The binder covered a largely helical surface of the urease accessory protein UreD, where methionines lay among acidic and small polar side chains. Such a surface offers both nonpolar packing and partners for hydrogen bonds.

The target sequence was: MHLSKPYWDGRHLIVQMVNCTAGLLEGDVVDISVEARAGSSAILTSPSAQRAFRVREEDALATVNQTFSVEAGAWLEVCPEIFIPHKGSRLRQSTRINAETDAEMLFIESLAPGRVGSAESYAFARLEWAAEVYVDGRLQVRERYDLSPEQKNIEALRKVFPDAYYASCYLVTPRLGALADLRAMMRDSSTPDLFMAASIVAPNVAALRLLASGSIALRQGIKMVREYCYSALGRPLPDWRKL

The starting binder, a nanobody, was: QVQLQESGGGLVQAGGSLTLSCAVSGLTFSLLTMGWFRQAPGKEREFVAAIGVLNGKTYYTDSVKGRFTISRDNAKNTVFLQMNSLKPEDTAVYYCAAKRYSSRRPVPTPESYDYWGQGTQVTVSS

In silico complex, binder last:
Amino acid sequence: MHLSKPYWDGRHLIVQMVNCTAGLLEGDVVDISVEARAGSSAILTSPSAQRAFRVREEDALATVNQTFSVEAGAWLEVCPEIFIPHKGSRLRQSTRINAETDAEMLFIESLAPGRVGSAESYAFARLEWAAEVYVDGRLQVRERYDLSPEQKNIEALRKVFPDAYYASCYLVTPRLGALADLRAMMRDSSTPDLFMAASIVAPNVAALRLLASGSIALRQGIKMVREYCYSALGRPLPDWRKL
Amino acid sequence: QVQLQESGGGLVQAGGSLTLSCAVSGLTFSLLTMGWFRQAPGKEREFVAAIGVLNGKTYYTDSVKGRFTISRDNAKNTVFLQMNSLKPEDTAVYYCAAKRYSSRRPVPTPESYDYWGQGTQVTVSS
Repeated sequence: MHLSKPYWDGRHLIVQMVNCTAGLLEGDVVDISVEARAGSSAILTSPSAQRAFRVREEDALATVNQTFSVEAGAWLEVCPEIFIPHKGSRLRQSTRINAETDAEMLFIESLAPGRVGSAESYAFARLEWAAEVYVDGRLQVRERYDLSPEQKNIEALRKVFPDAYYASCYLVTPRLGALADLRAMMRDSSTPDLFMAASIVAPNVAALRLLASGSIALRQGIKMVREYCYSALGRPLPDWRKL
Repeated sequence: QVQLQESGGGLVQAGGSLTLSCAVSGLTFSLLTMGWFRQAPGKEREFVAAIGVLNGKTYYTDSVKGRFTISRDNAKNTVFLQMNSLKPEDTAVYYCAAKRYSSRRPVPTPESYDYWGQGTQVTVSS
């Protein structure tokens, strides 16, 4: 995993995380550690979708471990391009967010059902996903799920949309009061092709969930989440050519 | 740069009608609550009407209810105030204002709005 040459967009430093291979292979272990120091204002993204490829060995998998640490007075957004699980892929991903009380972070991850443009959906073997959010060293959120195409939770997802696109967001800020209408904004932005919901899950943490019938609707929902959060927190919007 | 541009003001006889427009740039229109305020000479700026752009819910001060209609055109990033049955006491400078979207009744004070137009004069003659 490499970083592209960073550039400024107003007061935000834009950094792209680049996988120099075509995607994640069995046995790959990707460790990402990011620290946003006090006074910094940065956005981490990626130039293209992340892929997980088919595994050949029983119980083989790709592993991603990522840790984001955000100091008081820093802003960090993490919004990579969508993750696309190929047929027969297995992935284990863990995310840890460590925020100081006065740190602010917007973390966004999205998941395609597969290579929908190639008529491939829900053909992955297993996706293990874990996230933990700490504020001042105290665990605020722990979420874990384990997805296989035959499970009832995937059946339920497909009843909403046959090819469901999903995004999970965490907003970390001591100023959640500035987003008092977040739940209403998410609800009222929902359409027949895009369901959006938010919950306040800890004093400094909101969880946002998006479910879309397609990639265009999901991208539109992510754009609205970002725009609302930046506006509510008094931050200028960056120019989002790829996000 | 955020800009709110009012238009449509003018002179009209009592009982007449005017439509005010406010074009919005520099913000995502759908994520706004839009409002109209007015200020008569020597008086404080007062709330007239508001609309939540996402849900289309409208709110009015009592003195204009039934006579004024606020609406929006999302394709043009524009909010309108249709003013019918105008009275001389409707004479004022009318201001367009914007804040973050809310599904709840907006607080009717100018301080709760973040962005303002320059105003357009409406004069209602007897």

Nothing was measured at the bench: all structures and effects on binding were computed. Numbering ran sequentially along each chain, without an antibody scheme; below, residues numbered above 126 are the target's and the rest are the binder's. Each variant was compared with its parent sequence, the best design up to that point.

The first variant combined Ser30→Met in CDR1 with Ser102→Tyr in CDR3. Ser30 had grazed the target's Met224, and Ser102 had hydrogen-bonded to Asp181. Our model suggested that the pair greatly hindered recognition of the target. No reliable pose emerged; crowding by either larger side chain was one possible cause.

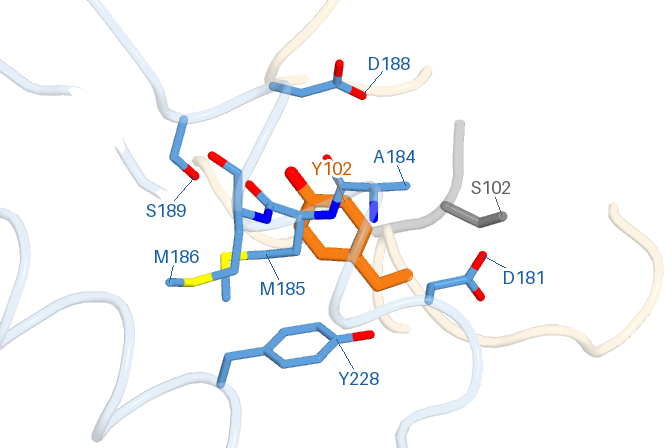
Ser102→Tyr is shown with the old side chain gray, the new one orange, and target residues, including Asp181 and Met185, blue. The close-ups each come from a single predicted structure, whose polar contacts are dashed; the text goes by what most predictions agree on, which may be fewer bonds.

Leu31→Phe was tried with Tyr101→Ser. Leu31 had rested against Met185, Met224 and Glu227, while Tyr101 had contacted Met185 and hydrogen-bonded to Asp188. Once these edits were made, the predicted interaction was severely undermined. The binder could not be placed with confidence, perhaps because serine lacked tyrosine's reach or phenylalanine fitted poorly.

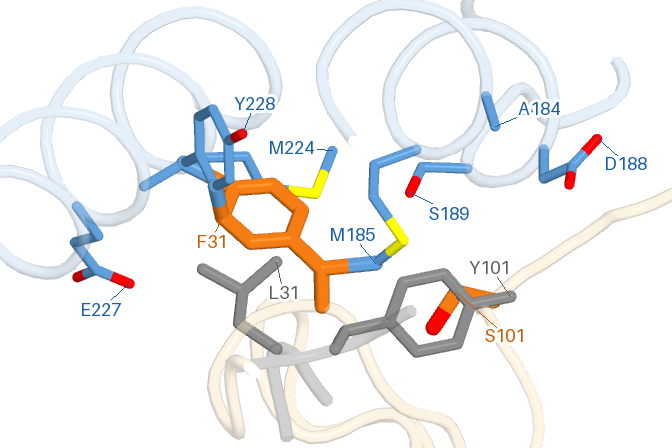
Leu31→Phe and Tyr101→Ser appear with target Met185, Asp188, Met224 and Glu227.

Thr28→Arg and Ser103→Gly replaced a threonine hydrogen-bonded to Glu227 and a serine that skimmed Asp181, Ala184, Arg187 and Asp188. With both introduced, the computed affinity fell sharply. Arginine might have paired with the glutamate, but no dependable pose supported that idea.

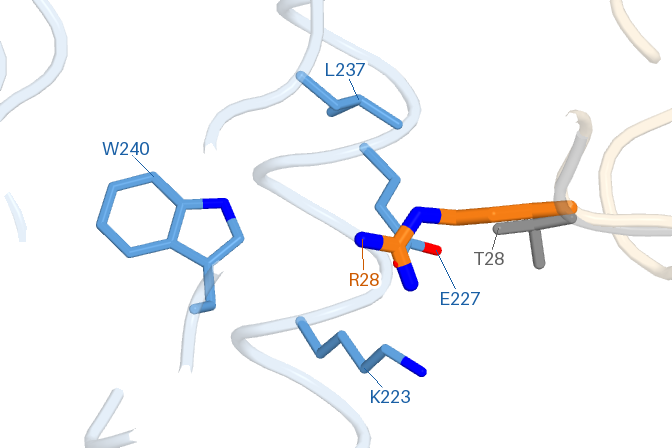
Thr28→Arg appears with target Lys223, Glu227 and Leu237.

In CDR2, Leu54→Phe and Asn55→Thr altered two neighbours of Asp188, which the leucine had leaned on and the asparagine only brushed. For predicted binding, the pair was detrimental. The binder's placement became uncertain, leaving no contacts to explain why.

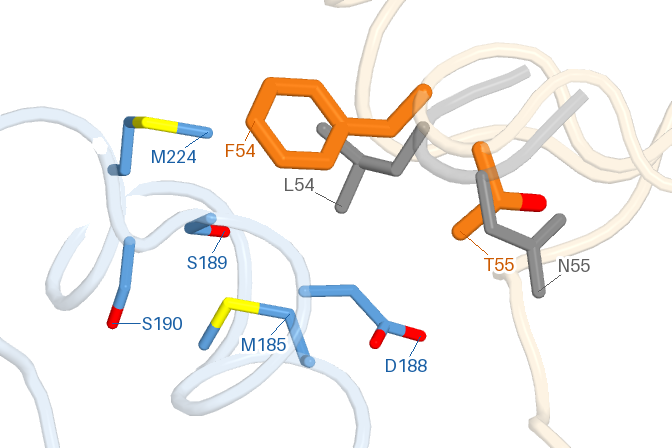
Leu54→Phe and Asn55→Thr appear with target Asp188, Ser189 and Met224.

Leu31→Phe was next paired with Ser102→Lys, changing the leucine beside Met185 and Met224 and the serine bonded to Asp181. With these edits, the binder was expected to bind less avidly. No trustworthy pose was found. Two setbacks with Phe31 suggested that the ring fitted badly, although it was never tried alone.

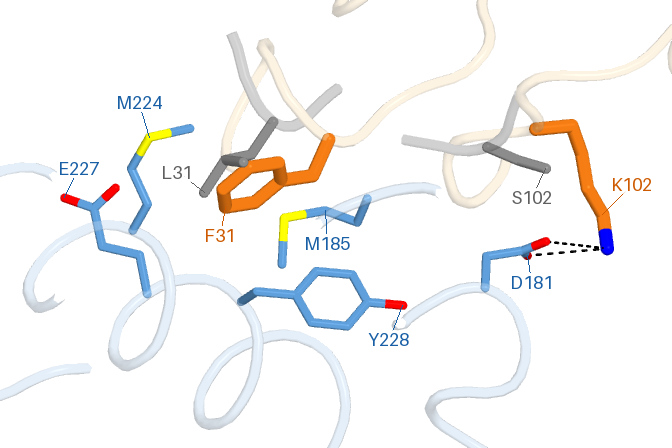
Leu31→Phe and Ser102→Lys appear with target Asp181, Met185 and Met224.

Val53→Thr in CDR2 and Arg105→Ser in CDR3 changed residues with no consistent target contact. Our model suggested that together they enhanced recognition, and this variant became the parent sequence. Neither new residue engaged the target steadily, but the binder shifted. Thr28 and Leu31 met Ser231 and Leu54 reached Glu227, while Thr28 lost its hydrogen bond and Leu31 left both methionines. The benefit was probably indirect and could not be assigned to either edit.

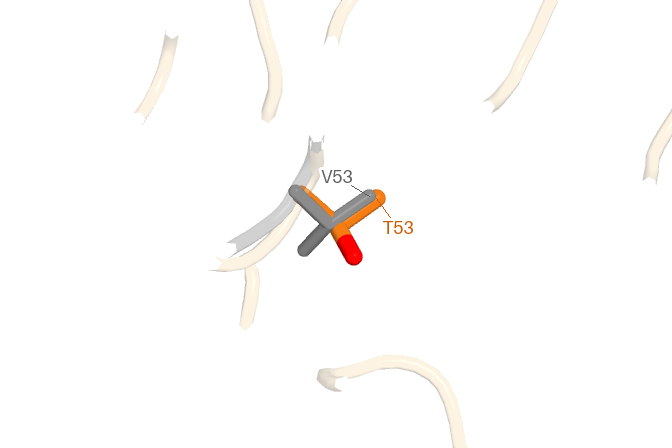
Val53→Thr appears with no target residue close enough to draw.

Asn55→Gly removed a side chain that now lay against Ser189 and hydrogen-bonded to it. Once this edit was made, the modelled interaction was strengthened, and it was carried forward. Gly55 merely brushed Thr191, but the binder moved again. Ser30 settled against Met224 and bonded to Glu227, and Thr28 contacted Glu227; Thr28 and Leu31 left Ser231, and Leu54 left Met185. Glycine's small size and backbone freedom may have allowed a better overall fit.

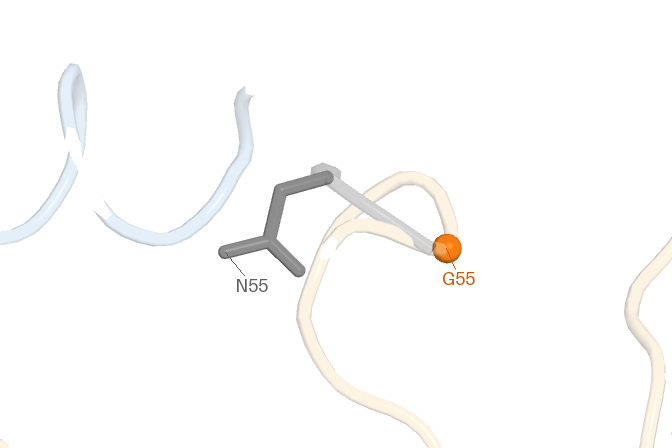
Asn55→Gly appears with no target residue within drawing distance.

Gly56→Asn came with Tyr101→His. Gly56 had lightly touched the stretch from Asp188 to Thr191. Tyr101 had spread across Asp181, Ala184, Met185 and Asp188, hydrogen-bonding to Asp188 and the Ala184 backbone. With both introduced, the predicted affinity dropped steeply. There was no convincing pose; histidine may have been too short to replace tyrosine, or asparagine may have strained CDR2.

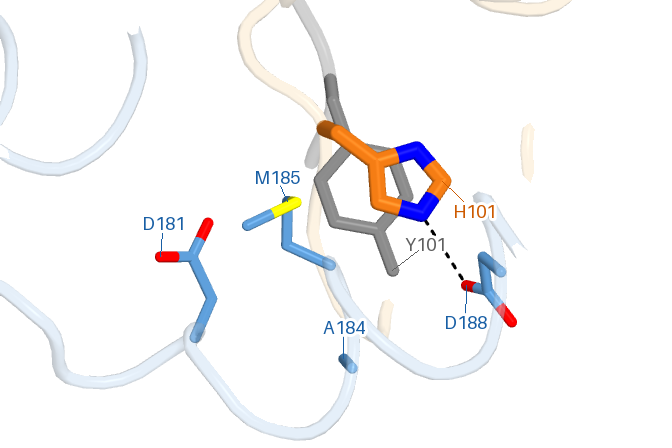
Tyr101→His appears with target Asp181, Ala184, Met185 and Asp188.

Ser103→His exchanged a serine that by now hydrogen-bonded to Asp181. For computed binding, the edit was detrimental. Histidine kept a bond to Asp181 and added packing against Ala184, so the contacts did not explain the loss.

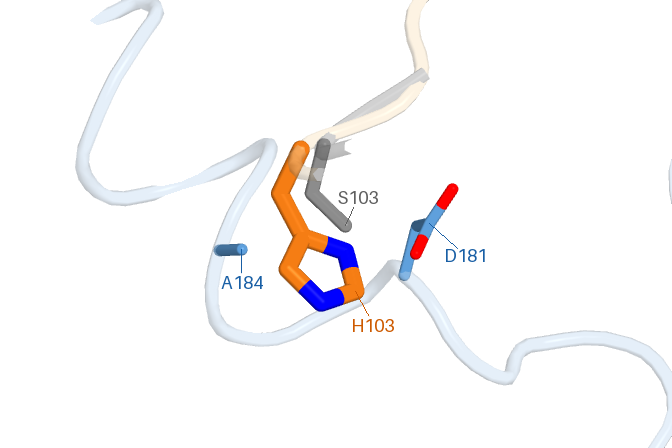
Ser103→His appears with target Asp181 and Ala184.

Gly55→Val and Ser102→Gly changed residues in glancing contact with Thr191 and Asp181, respectively. With this pair, the binder was predicted to bind far less avidly. Its position was unresolved. Branched valine may have undone what glycine allowed at position 55, though the CDR3 edit could also have contributed.

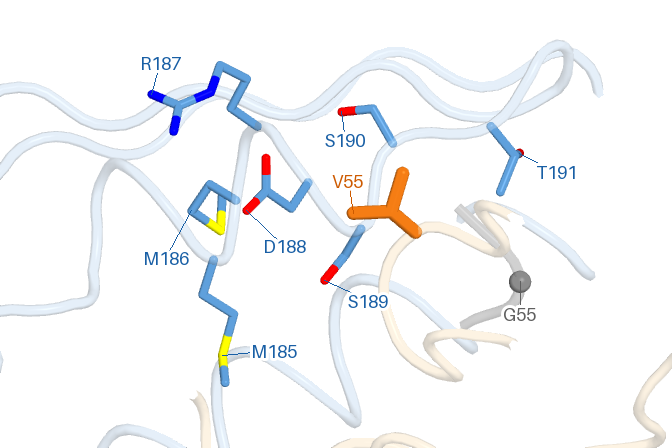
Gly55→Val appears with the target stretch from Met185 to Thr191.

Ser30→Ala took the hydroxyl from a residue that contacted Met224 and hydrogen-bonded to Glu227. Our model suggested that this hindered recognition. Alanine still touched Met224, but the hydrogen bond disappeared, and Leu54 lost contact with Met196. The polar link to Glu227 therefore seemed to matter.

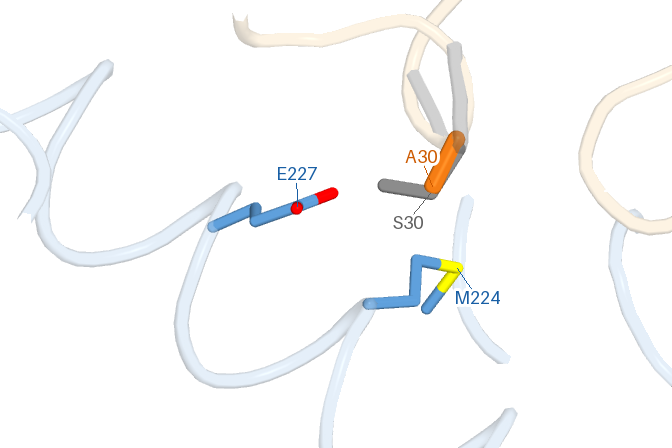
Ser30→Ala appears with target Met224 and Glu227.

Thr53→Arg and Ser103→Lys replaced residues that, in the parent sequence, hydrogen-bonded to Ser189 and Asp181, respectively. Once they were made, the predicted interaction was badly weakened, and no reliable pose remained. Despite the acidic surface, long cationic side chains may have been hard to accommodate.

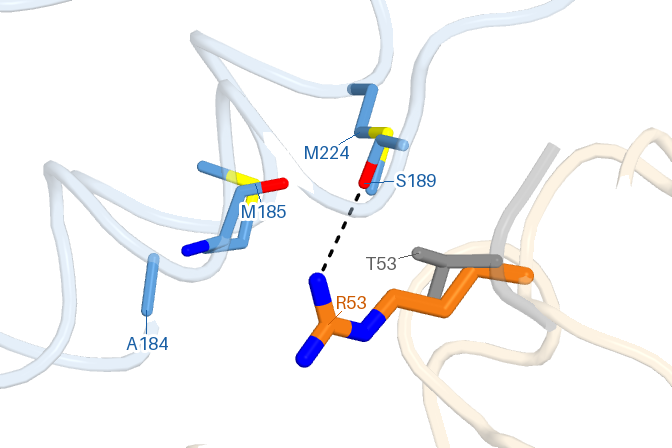
Thr53→Arg appears with target Met185, Ser189 and Met224.

Leu54→Asn put a polar group of similar size where leucine had nestled against Ser189, Met196 and Met224. With it introduced, the computed affinity fell greatly. Asparagine still touched Ser189 and Met224 and added a hydrogen bond to the Ser189 backbone, but it lost Met196, and Ser30 lost Met224. The new bond apparently could not repay the lost hydrophobic packing.

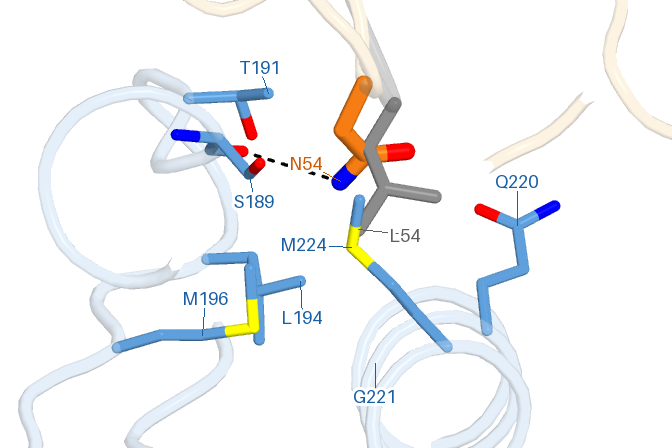
Leu54→Asn appears with target Ser189, Met196 and Met224.

Thr28→Tyr and Thr53→Tyr replaced one threonine lying against Glu227 and Leu237 and another bonded to Ser189. With both, the binder was expected to bind much less avidly. It could not be positioned reliably, and either ring may have been too bulky.

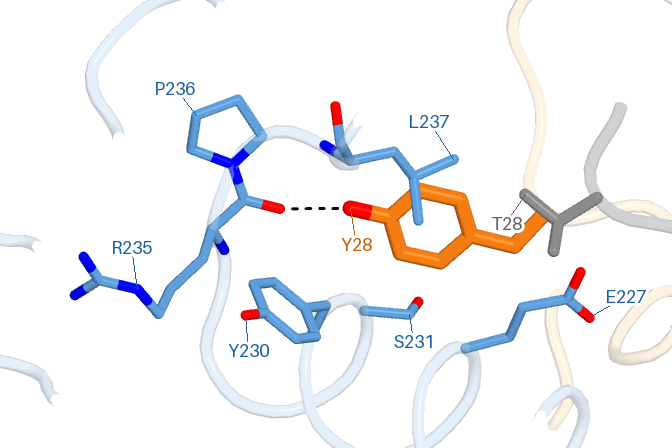
Thr28→Tyr appears with target Glu227, Ser231 and Leu237.

Ser30→Asn was combined with Arg100→Tyr. Ser30 had contacted Met224 and bonded to Glu227, whereas Arg100 had only grazed Ser231. For predicted binding, the pair was beneficial, and both edits were kept. Asn30 preserved serine's contacts and added packing against Glu227, while Tyr100 made no lasting contact. The longer polar side chain was a plausible cause, but neither edit was isolated.

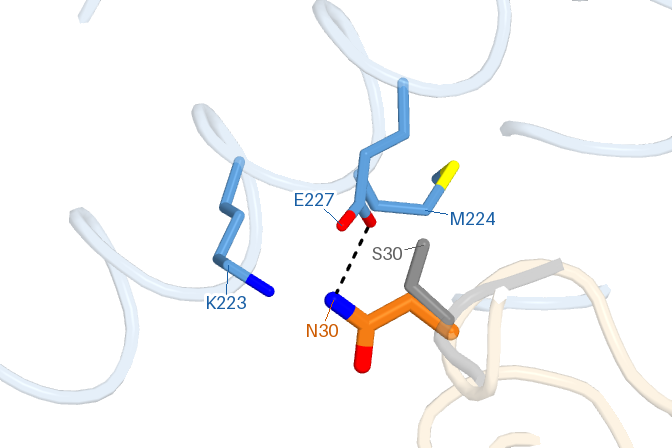
Ser30→Asn appears with target Lys223, Met224 and Glu227.

The best design overall carried Ser30→Asn, Val53→Thr, Asn55→Gly, Arg100→Tyr and Arg105→Ser. It was predicted to bind far better than the start, with moderate confidence in its modelled interface.

Its sequence was: QVQLQESGGGLVQAGGSLTLSCAVSGLTFNLLTMGWFRQAPGKEREFVAAIGTLGGKTYYTDSVKGRFTISRDNAKNTVFLQMNSLKPEDTAVYYCAAKYYSSRSPVPTPESYDYWGQGTQVTVSS

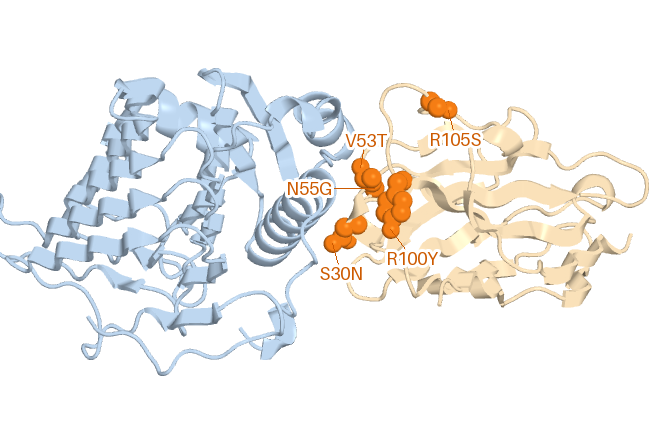
The final complex shows the target in pale blue and the binder in pale orange, with side chains that differ from the start as orange spheres.

The predictions favored an interface shared among all three binder loops. In CDR1, this meant Thr28 against Glu227, a compact hydrogen-bond donor at position 30 for the same glutamate, and leucine at 31 among Met185, Met224, Glu227 and Tyr228. In CDR2, it meant threonine at 53 bonded to Ser189, hydrophobic leucine at 54 against Met224, and glycine at 55. In CDR3, it meant Tyr101 lying along the helix from Asp181 to Asp188, and a small serine at 103 bonded to Asp181.

The clearest things to avoid, each tried alone, were polar asparagine at 54, alanine at 30 and histidine at 103. Less certainly, because those edits came in pairs, the predictions also disfavored replacing Tyr101 or putting aromatic or long charged side chains at 28, 53 and 102, and phenylalanine at 31 or 54.